Q: The target is a bacterial molybdopterin synthase sulfur carrier subunit: MTTATATIRVRLFARYAELVGRAEAAVSVSLPATVDDVVRRLRDEFPGARELPERPLAAVNLRQVKLDTRVKDGDEVALLPPIAGG

The starting minibinder is: GPSLDEVLAYLMIFMQNNGFSEDEREEVKDAVKEFVENGGSSYEELAEELSRKFSSRLGRLFRAAIKQAEAQ

Structure prediction before any mutation:
Amino acid sequence: MTTATATIRVRLFARYAELVGRAEAAVSVSLPATVDDVVRRLRDEFPGARELPERPLAAVNLRQVKLDTRVKDGDEVALLPPIAGG
Amino acid sequence: GPSLDEVLAYLMIFMQNNGFSEDEREEVKDAVKEFVENGGSSYEELAEELSRKFSSRLGRLFRAAIKQAEAQ
Repeated sequence: MTTATATIRVRLFARYAELVGRAEAAVSVSLPATVDDVVRRLRDEFPGARELPERPLAAVNLRQVKLDTRVKDGDEVALLPPIAGG
Repeated sequence: GPSLDEVLAYLMIFMQNNGFSEDEREEVKDAVKEFVENGGSSYEELAEELSRKFSSRLGRLFRAAIKQAEAQ
């Protein structure tokens, strides 16, 4: 049994980019995978990513999603600080 | 100041949450890209451009996106 691997581009903004040390990262995940899996992989690869919130605001291809949303090869996941108020 | 990429990311989320269609979001993304390609660099000018080209409501969402990005 063979699972496929996807490469996901992660965009990091503001203090998230400072914590991780870069504004973009590429991570590999075994499919099927969710945004949660992408974040977990990011934490495994980049020590500063452990300081990210447990449940960051996330978008896949600039569409806000829940963290259990599936990703596919070539997707872009953006992680953003929380939206204030409102 | 905040990067345009960050402001745009918040704008797309705000538009999604305010009932704008995927097509409308793509039109706005294209307009922002054209503004930059034509040498525009001012958020105030871009806010006015989006207000005029689309609606005052969209202009307000863009200004909210700037404020959100600045709060970080």

A: Every structure and binding effect discussed here is a computed prediction rather than a measurement.

Q: Does swapping the binder's tyrosine 10 to valine and glutamine 68 to leucine leave binding unchanged?

A: No, predicted binding goes down. Tyr10, in the first helix, rests against the target's Leu80 and Ile83 and hydrogen-bonds to its Pro81 backbone. Gln68, in the fourth helix, touches the target's Ile83 and bonds to the backbone of Pro82 and Ala84. Neither new side chain can form hydrogen bonds, but the mutant has no reliable pose, and neither swap can be blamed alone.

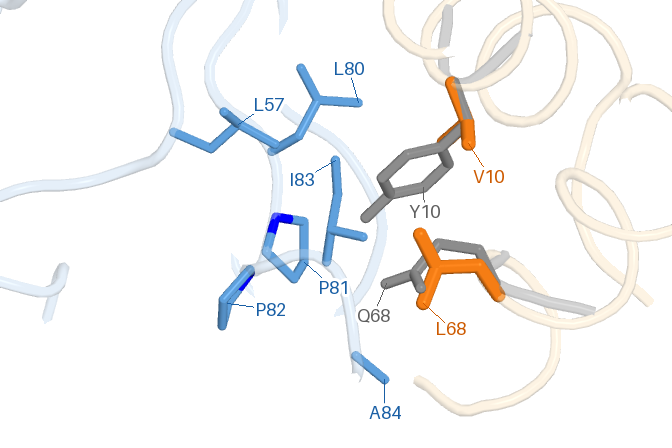
Tyrosine 10 to valine and glutamine 68 to leucine, laid onto the earlier pose near the target's Leu80 to Ala84, with old side chains gray, new ones orange and target residues blue. Each close-up shows one of several predicted models, with close polar atoms joined by dashes; the text counts only contacts that most of the models share.

Q: Tyrosine 10 to leucine on its own: good idea or bad idea for binding?

A: Bad idea; predicted affinity drops, and the binder's placement is uncertain. Leucine is hydrophobic but lacks tyrosine's ring and hydroxyl, so it probably cannot both cover the target's Leu80 and Ile83 and reach the Pro81 backbone.

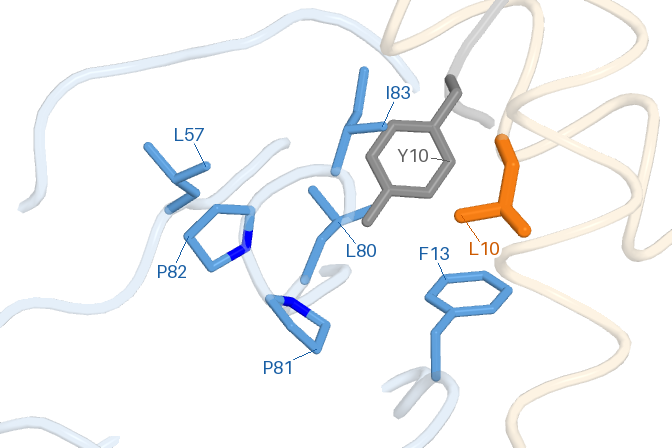
Tyrosine 10 to leucine, with the target's Leu80, Pro81 and Ile83.

Q: Does aspartate 5 to methionine, with arginine 25 to glutamate, do anything to binding at all?

A: Yes, it strengthens predicted binding, and this mutant becomes the working design. In the first helix, Met5 trades a salt bridge with the target's Arg11 for packing against Arg11 and Phe13. In the second, Arg25 sits near the target's Arg63, positive against positive, whereas Glu25 forms a salt bridge with it. The binder's Glu22 also settles against Arg63, though its Gln68 loses its backbone bonds. Relieving repulsion is a plausible cause, but this mutant cannot separate the swaps.

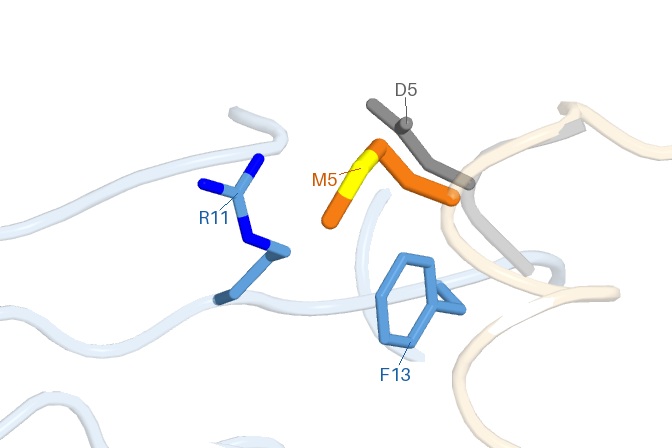
Aspartate 5 to methionine, with the target's Arg11 and Phe13.

Q: Does glutamate 6 to lysine leave binding unchanged?

A: No, computed binding falls sharply, with no dependable pose. Glu6, in the first helix, lies against the target's Phe13. Lysine keeps a charge beside that hydrophobic ring, and a positive one may also be unwelcome near the target's Arg11.

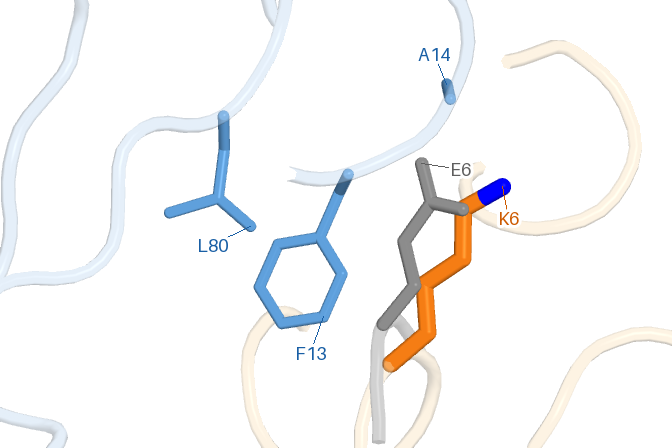
Glutamate 6 to lysine, with the target's Phe13, Ala14 and Leu80.

Q: Is glutamate 22 to methionine a good or a bad idea?

A: Neither, really. Predicted binding holds steady, so the swap is not kept. Glu22, in the second helix, both packs and pairs its charge with the target's Arg63. Methionine keeps only the packing, and the binder's Asn17 loses its hydrogen bond to the target's Gln64. Perhaps the binder's Glu25 is enough of a partner for Arg63.

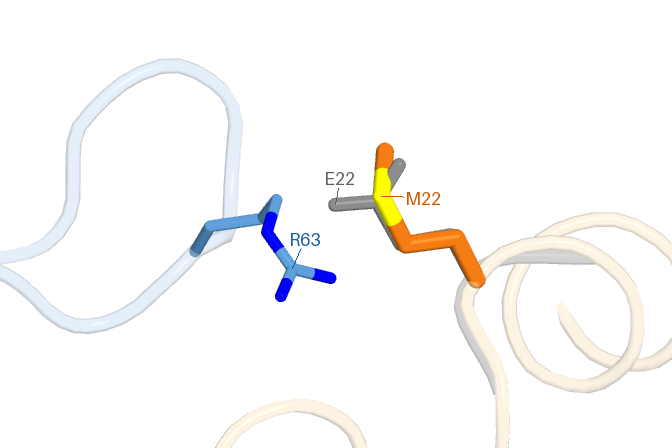
Glutamate 22 to methionine, with the target's Arg63.

Q: Does glutamate 22 to tyrosine do anything to binding?

A: Not really, it is predicted to be neutral, and Glu22 stays. Tyrosine also lies against the target's Arg63 without a salt bridge. The binder's Gln16 gains a bond to the target's Leu62 backbone, while its Ala9 and Asn17 lose their links to the target's Phe13 and Gln64. Position 22 seems tolerant of side chains long enough to touch the arginine.

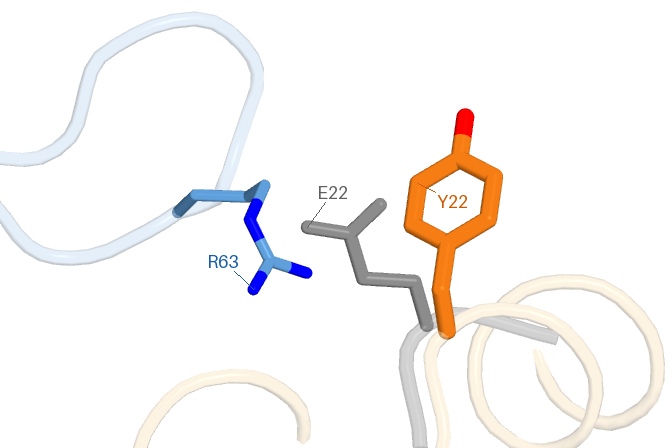
Glutamate 22 to tyrosine, with the target's Arg63.

Q: Is binding unchanged by glutamine 16 to glutamate plus glutamate 25 to alanine?

A: No, modelled binding goes down, and the pose is unresolved. Gln16, in the first helix, packs against the target's Arg63 and Gln64 and hydrogen-bonds to the Gln64 backbone. Glutamate lacks its amide hydrogen donor, and alanine cannot make Glu25's salt bridge to Arg63. Either loss could matter.

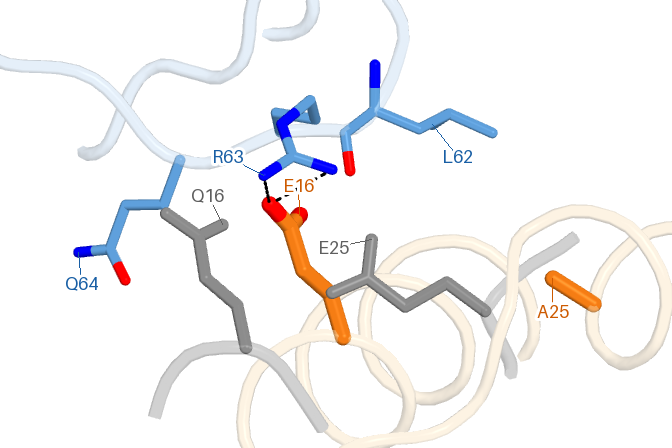
Glutamine 16 to glutamate and glutamate 25 to alanine, with the target's Leu62, Arg63 and Gln64.

Q: Glutamine 16 to arginine: good idea or bad?

A: Bad idea; expected affinity drops, with no trustworthy placement. Arginine can donate hydrogen bonds, but it is longer than glutamine and brings positive charge toward the target's Arg63. That probably suits this spot less than a neutral amide does.

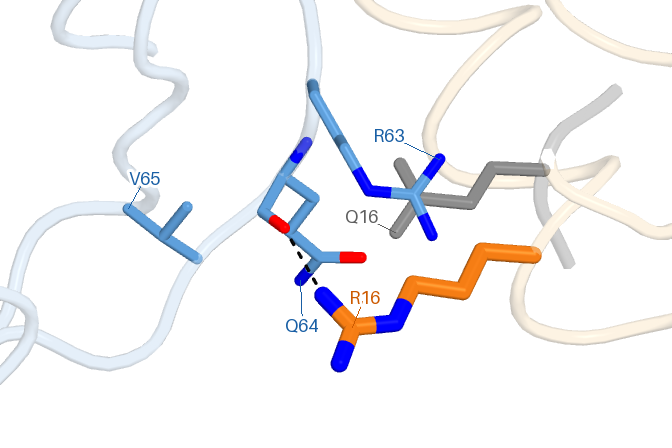
Glutamine 16 to arginine, with the target's Arg63, Gln64 and Val65.

Q: Does returning methionine 5 to aspartate do anything?

A: Not really, predicted binding is about the same, and Met5 stays. Aspartate gives up packing on the target's Arg11 and Phe13 and restores the Arg11 salt bridge, apparently an even trade. This mutant differs from the start only by Glu25, which points to arginine 25 to glutamate as the source of the earlier gain.

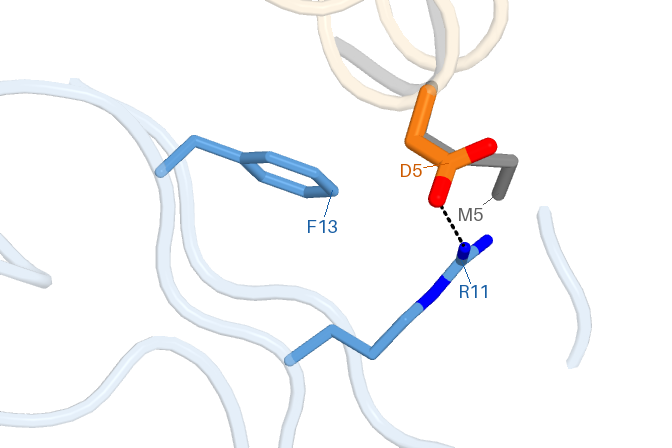
Methionine 5 to aspartate, with the target's Arg11 and Phe13.

Q: Does glutamate 6 to methionine leave binding unchanged?

A: No, predicted binding rises greatly, making this the working design. Glutamate touches only the target's Phe13, while methionine spreads across Phe13, Ala14 and Pro81. A flexible, uncharged chain likely suits this hydrophobic patch better than either glutamate or lysine. The binder's Gln68 also regains its bond to the target's Pro82 backbone, although its Ala9 slips off the target's Phe13.

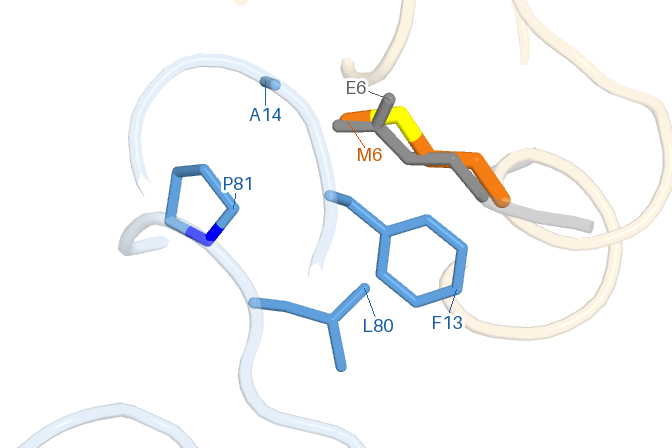
Glutamate 6 to methionine, with the target's Phe13, Ala14, Leu80 and Pro81.

Q: Would tyrosine 10 to glutamine be good or bad for binding?

A: Bad; computed affinity drops steeply, and no convincing pose emerges. Glutamine can hydrogen-bond but offers little hydrophobic surface to the target's Leu80 and Ile83. Since leucine also falls short, the site seems to favor tyrosine's combination of a broad ring and a polar tip.

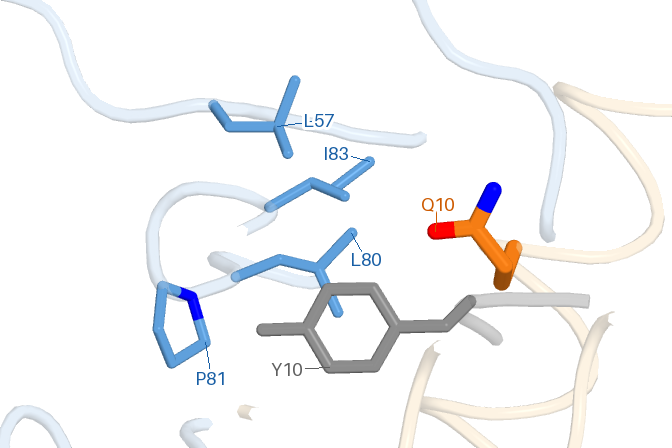
Tyrosine 10 to glutamine, with the target's Leu57, Leu80, Pro81 and Ile83.

Q: Does glutamine 68 to glutamate affect binding at all?

A: Yes, it greatly weakens predicted binding. Glutamate still touches the target's Ile83 and adds packing and a backbone bond at Ala84, but the bond to the Pro82 backbone disappears. A proline backbone offers only an acceptor, which glutamine can satisfy and charged glutamate cannot. That loss, and a charge beside nonpolar residues, may outweigh the new contacts.

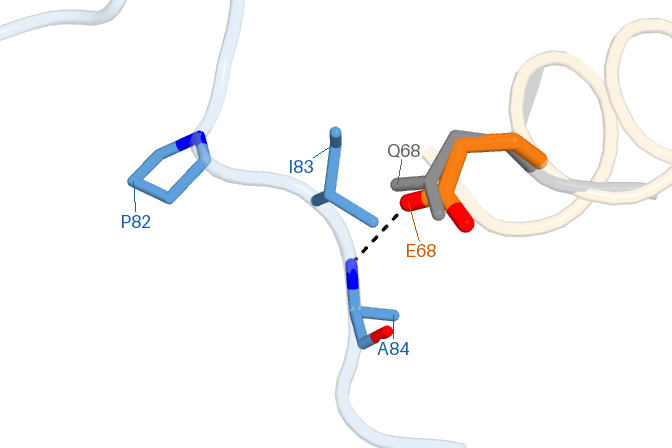
Glutamine 68 to glutamate, with the target's Pro82, Ile83 and Ala84.

Q: Do glutamine 68 to isoleucine and glutamine 72 to isoleucine leave binding unchanged?

A: No, modelled binding falls a long way, and the binder has no settled position. Isoleucine cannot reproduce Gln68's bond to the target's Pro82 backbone. Gln72, at the binder's loose end, rests on the target's Pro81, where a branched side chain may fit differently. Their shares of the loss are unknown.

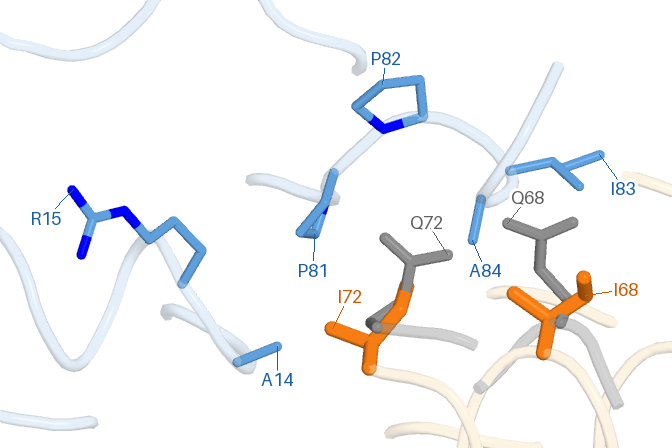
Glutamines 68 and 72 to isoleucine, with the target's Ala14, Arg15 and Pro81 to Ala84.

Q: Glutamine 16 to glutamate by itself: good idea or bad idea?

A: Bad idea; predicted affinity drops heavily. Glu16 makes only glancing contact with the target's Arg63 and Gln64, and the backbone bond is gone. The binder's Asn17 also loses its bond to Gln64, while its Met5 picks up the target's Leu62. An opposite charge near Arg63 apparently cannot replace the amide's fit.

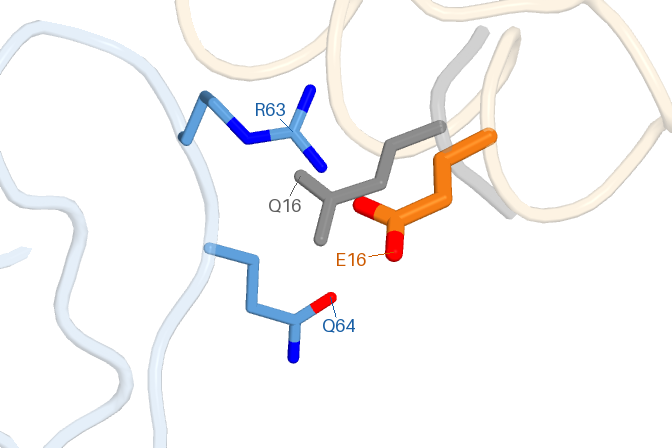
Glutamine 16 to glutamate, with the target's Arg63 and Gln64.

Q: Does phenylalanine 14 to tyrosine do anything to binding?

A: Not really, it is computed to be neutral and is not carried forward. Either ring, projecting from the first helix, lies against the target's Ile83. The added hydroxyl finds no partner on the target.

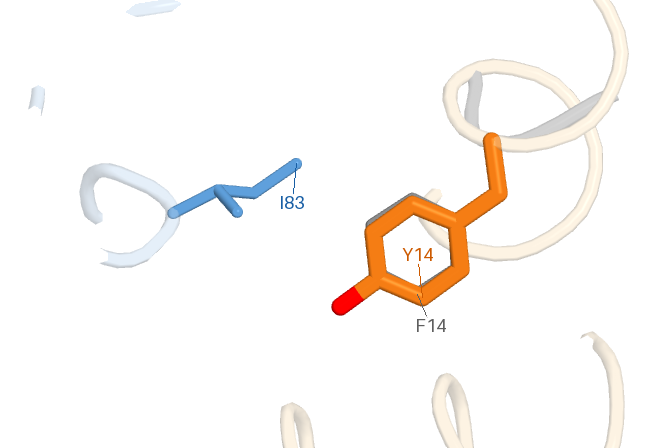
Phenylalanine 14 to tyrosine, with the target's Ile83.

Q: Does isoleucine 13 to histidine leave binding unchanged?

A: No, predicted binding goes far down. Ile13, in the first helix, packs against the target's Leu57 and Gln64. Histidine keeps both, reaches Ile83 and hydrogen-bonds to Gln64, so the contacts do not explain the drop. Burying a polar ring here may cost more than the bond returns.

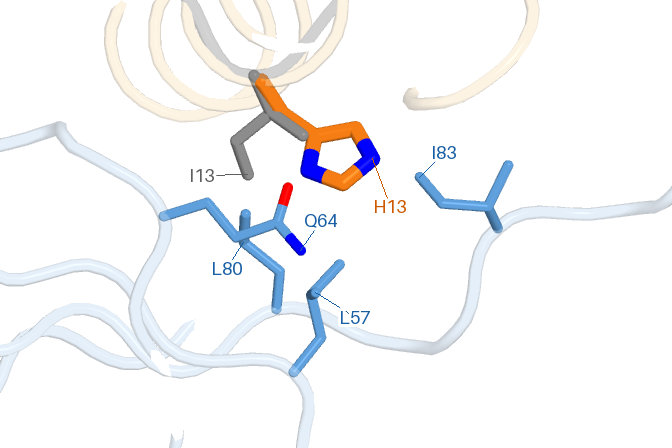
Isoleucine 13 to histidine, with the target's Leu57, Gln64, Leu80 and Ile83.

Q: Phenylalanine 14 to leucine with glutamine 68 to alanine: good or bad?

A: Bad; expected affinity drops. Both smaller side chains still touch the target's Ile83, but position 68 loses its bond to the Pro82 backbone, and the binder's Ile13 comes away from the target's Leu57. This fits a role for Gln68's amide, though losing the ring at 14 may contribute.

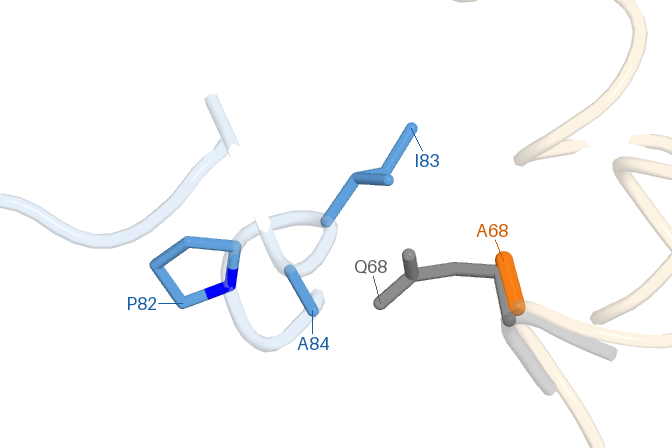
Glutamine 68 to alanine, with the target's Pro82, Ile83 and Ala84.

Q: Does alanine 9 to histidine do anything at all?

A: Yes, it strengthens predicted binding and joins the working design. Ala9, in the first helix, by now touches only the target's Leu80. Histidine reaches Phe13, Leu62 and Ala78 as well. With no hydrogen bond to the target appearing, the gain probably comes from filling space that alanine leaves empty.

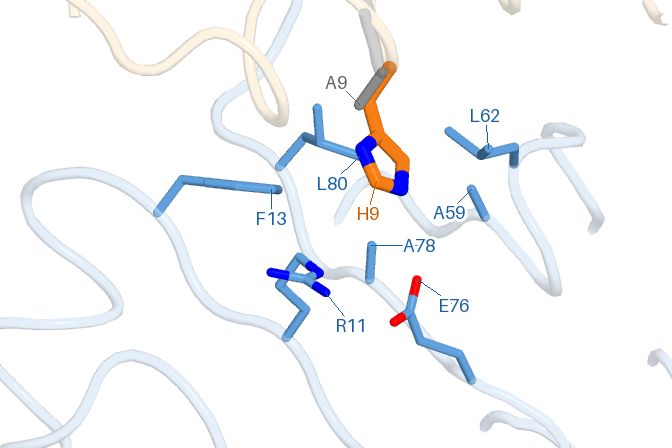
Alanine 9 to histidine, with the target's Phe13, Leu62, Ala78 and Leu80.

Q: Does returning methionine 6 to glutamate leave binding unchanged?

A: No, computed binding goes down, so Met6 stays. Glutamate keeps the target's Phe13 but loses Pro81, and a new contact between the binder's Gln72 and the target's Ala14 does not compensate. Even with His9 present, this patch seems to prefer a nonpolar chain.

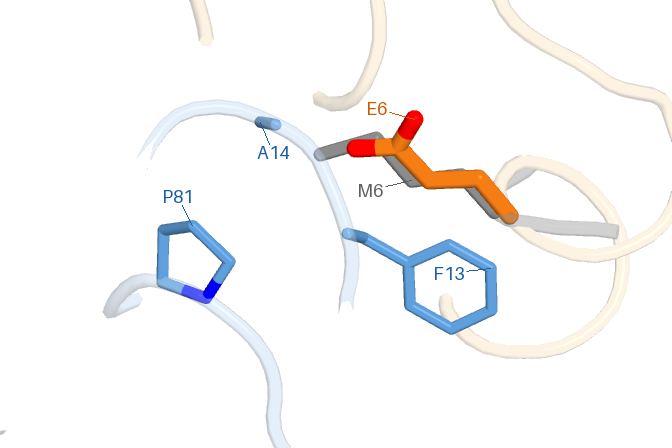
Methionine 6 to glutamate, with the target's Phe13, Ala14 and Pro81.

Q: Which design comes out best overall?

A: The one carrying Met5, Met6, His9 and Glu25. It has a confidently modelled interface and is predicted to bind far better than the start.

Its sequence is: GPSLMMVLHYLMIFMQNNGFSEDEEEEVKDAVKEFVENGGSSYEELAEELSRKFSSRLGRLFRAAIKQAEAQ

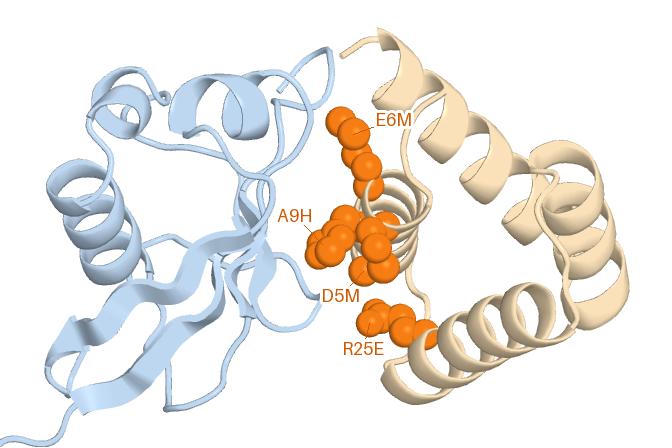
The whole final complex, with the target pale blue, the binder pale orange and side chains that differ from the start as orange spheres.

Q: What does this target want from a binder?

A: The predictions favor a first helix that covers the target's hydrophobic surface around Phe13, Leu62, Leu80, Pro81 and Ile83. On the binder, that means a flexible nonpolar chain at 6, a space-filling histidine at 9, tyrosine at 10 and isoleucine at 13. They also favor glutamines at 16 and 68, where neutral amides bond to the target's backbone, and a negative charge at 25 facing the target's Arg63.

There is more freedom at binder position 5, which takes methionine or aspartate, at 14, which takes phenylalanine or tyrosine, and at 22, which takes glutamate, methionine or tyrosine.

The predictions argue against charges at 6 or 16, glutamate at 68, arginine at 25, histidine at 13 and smaller replacements for Tyr10. Extra contacts alone are no guide: they seem to help when the side chain's chemistry suits the surface it covers.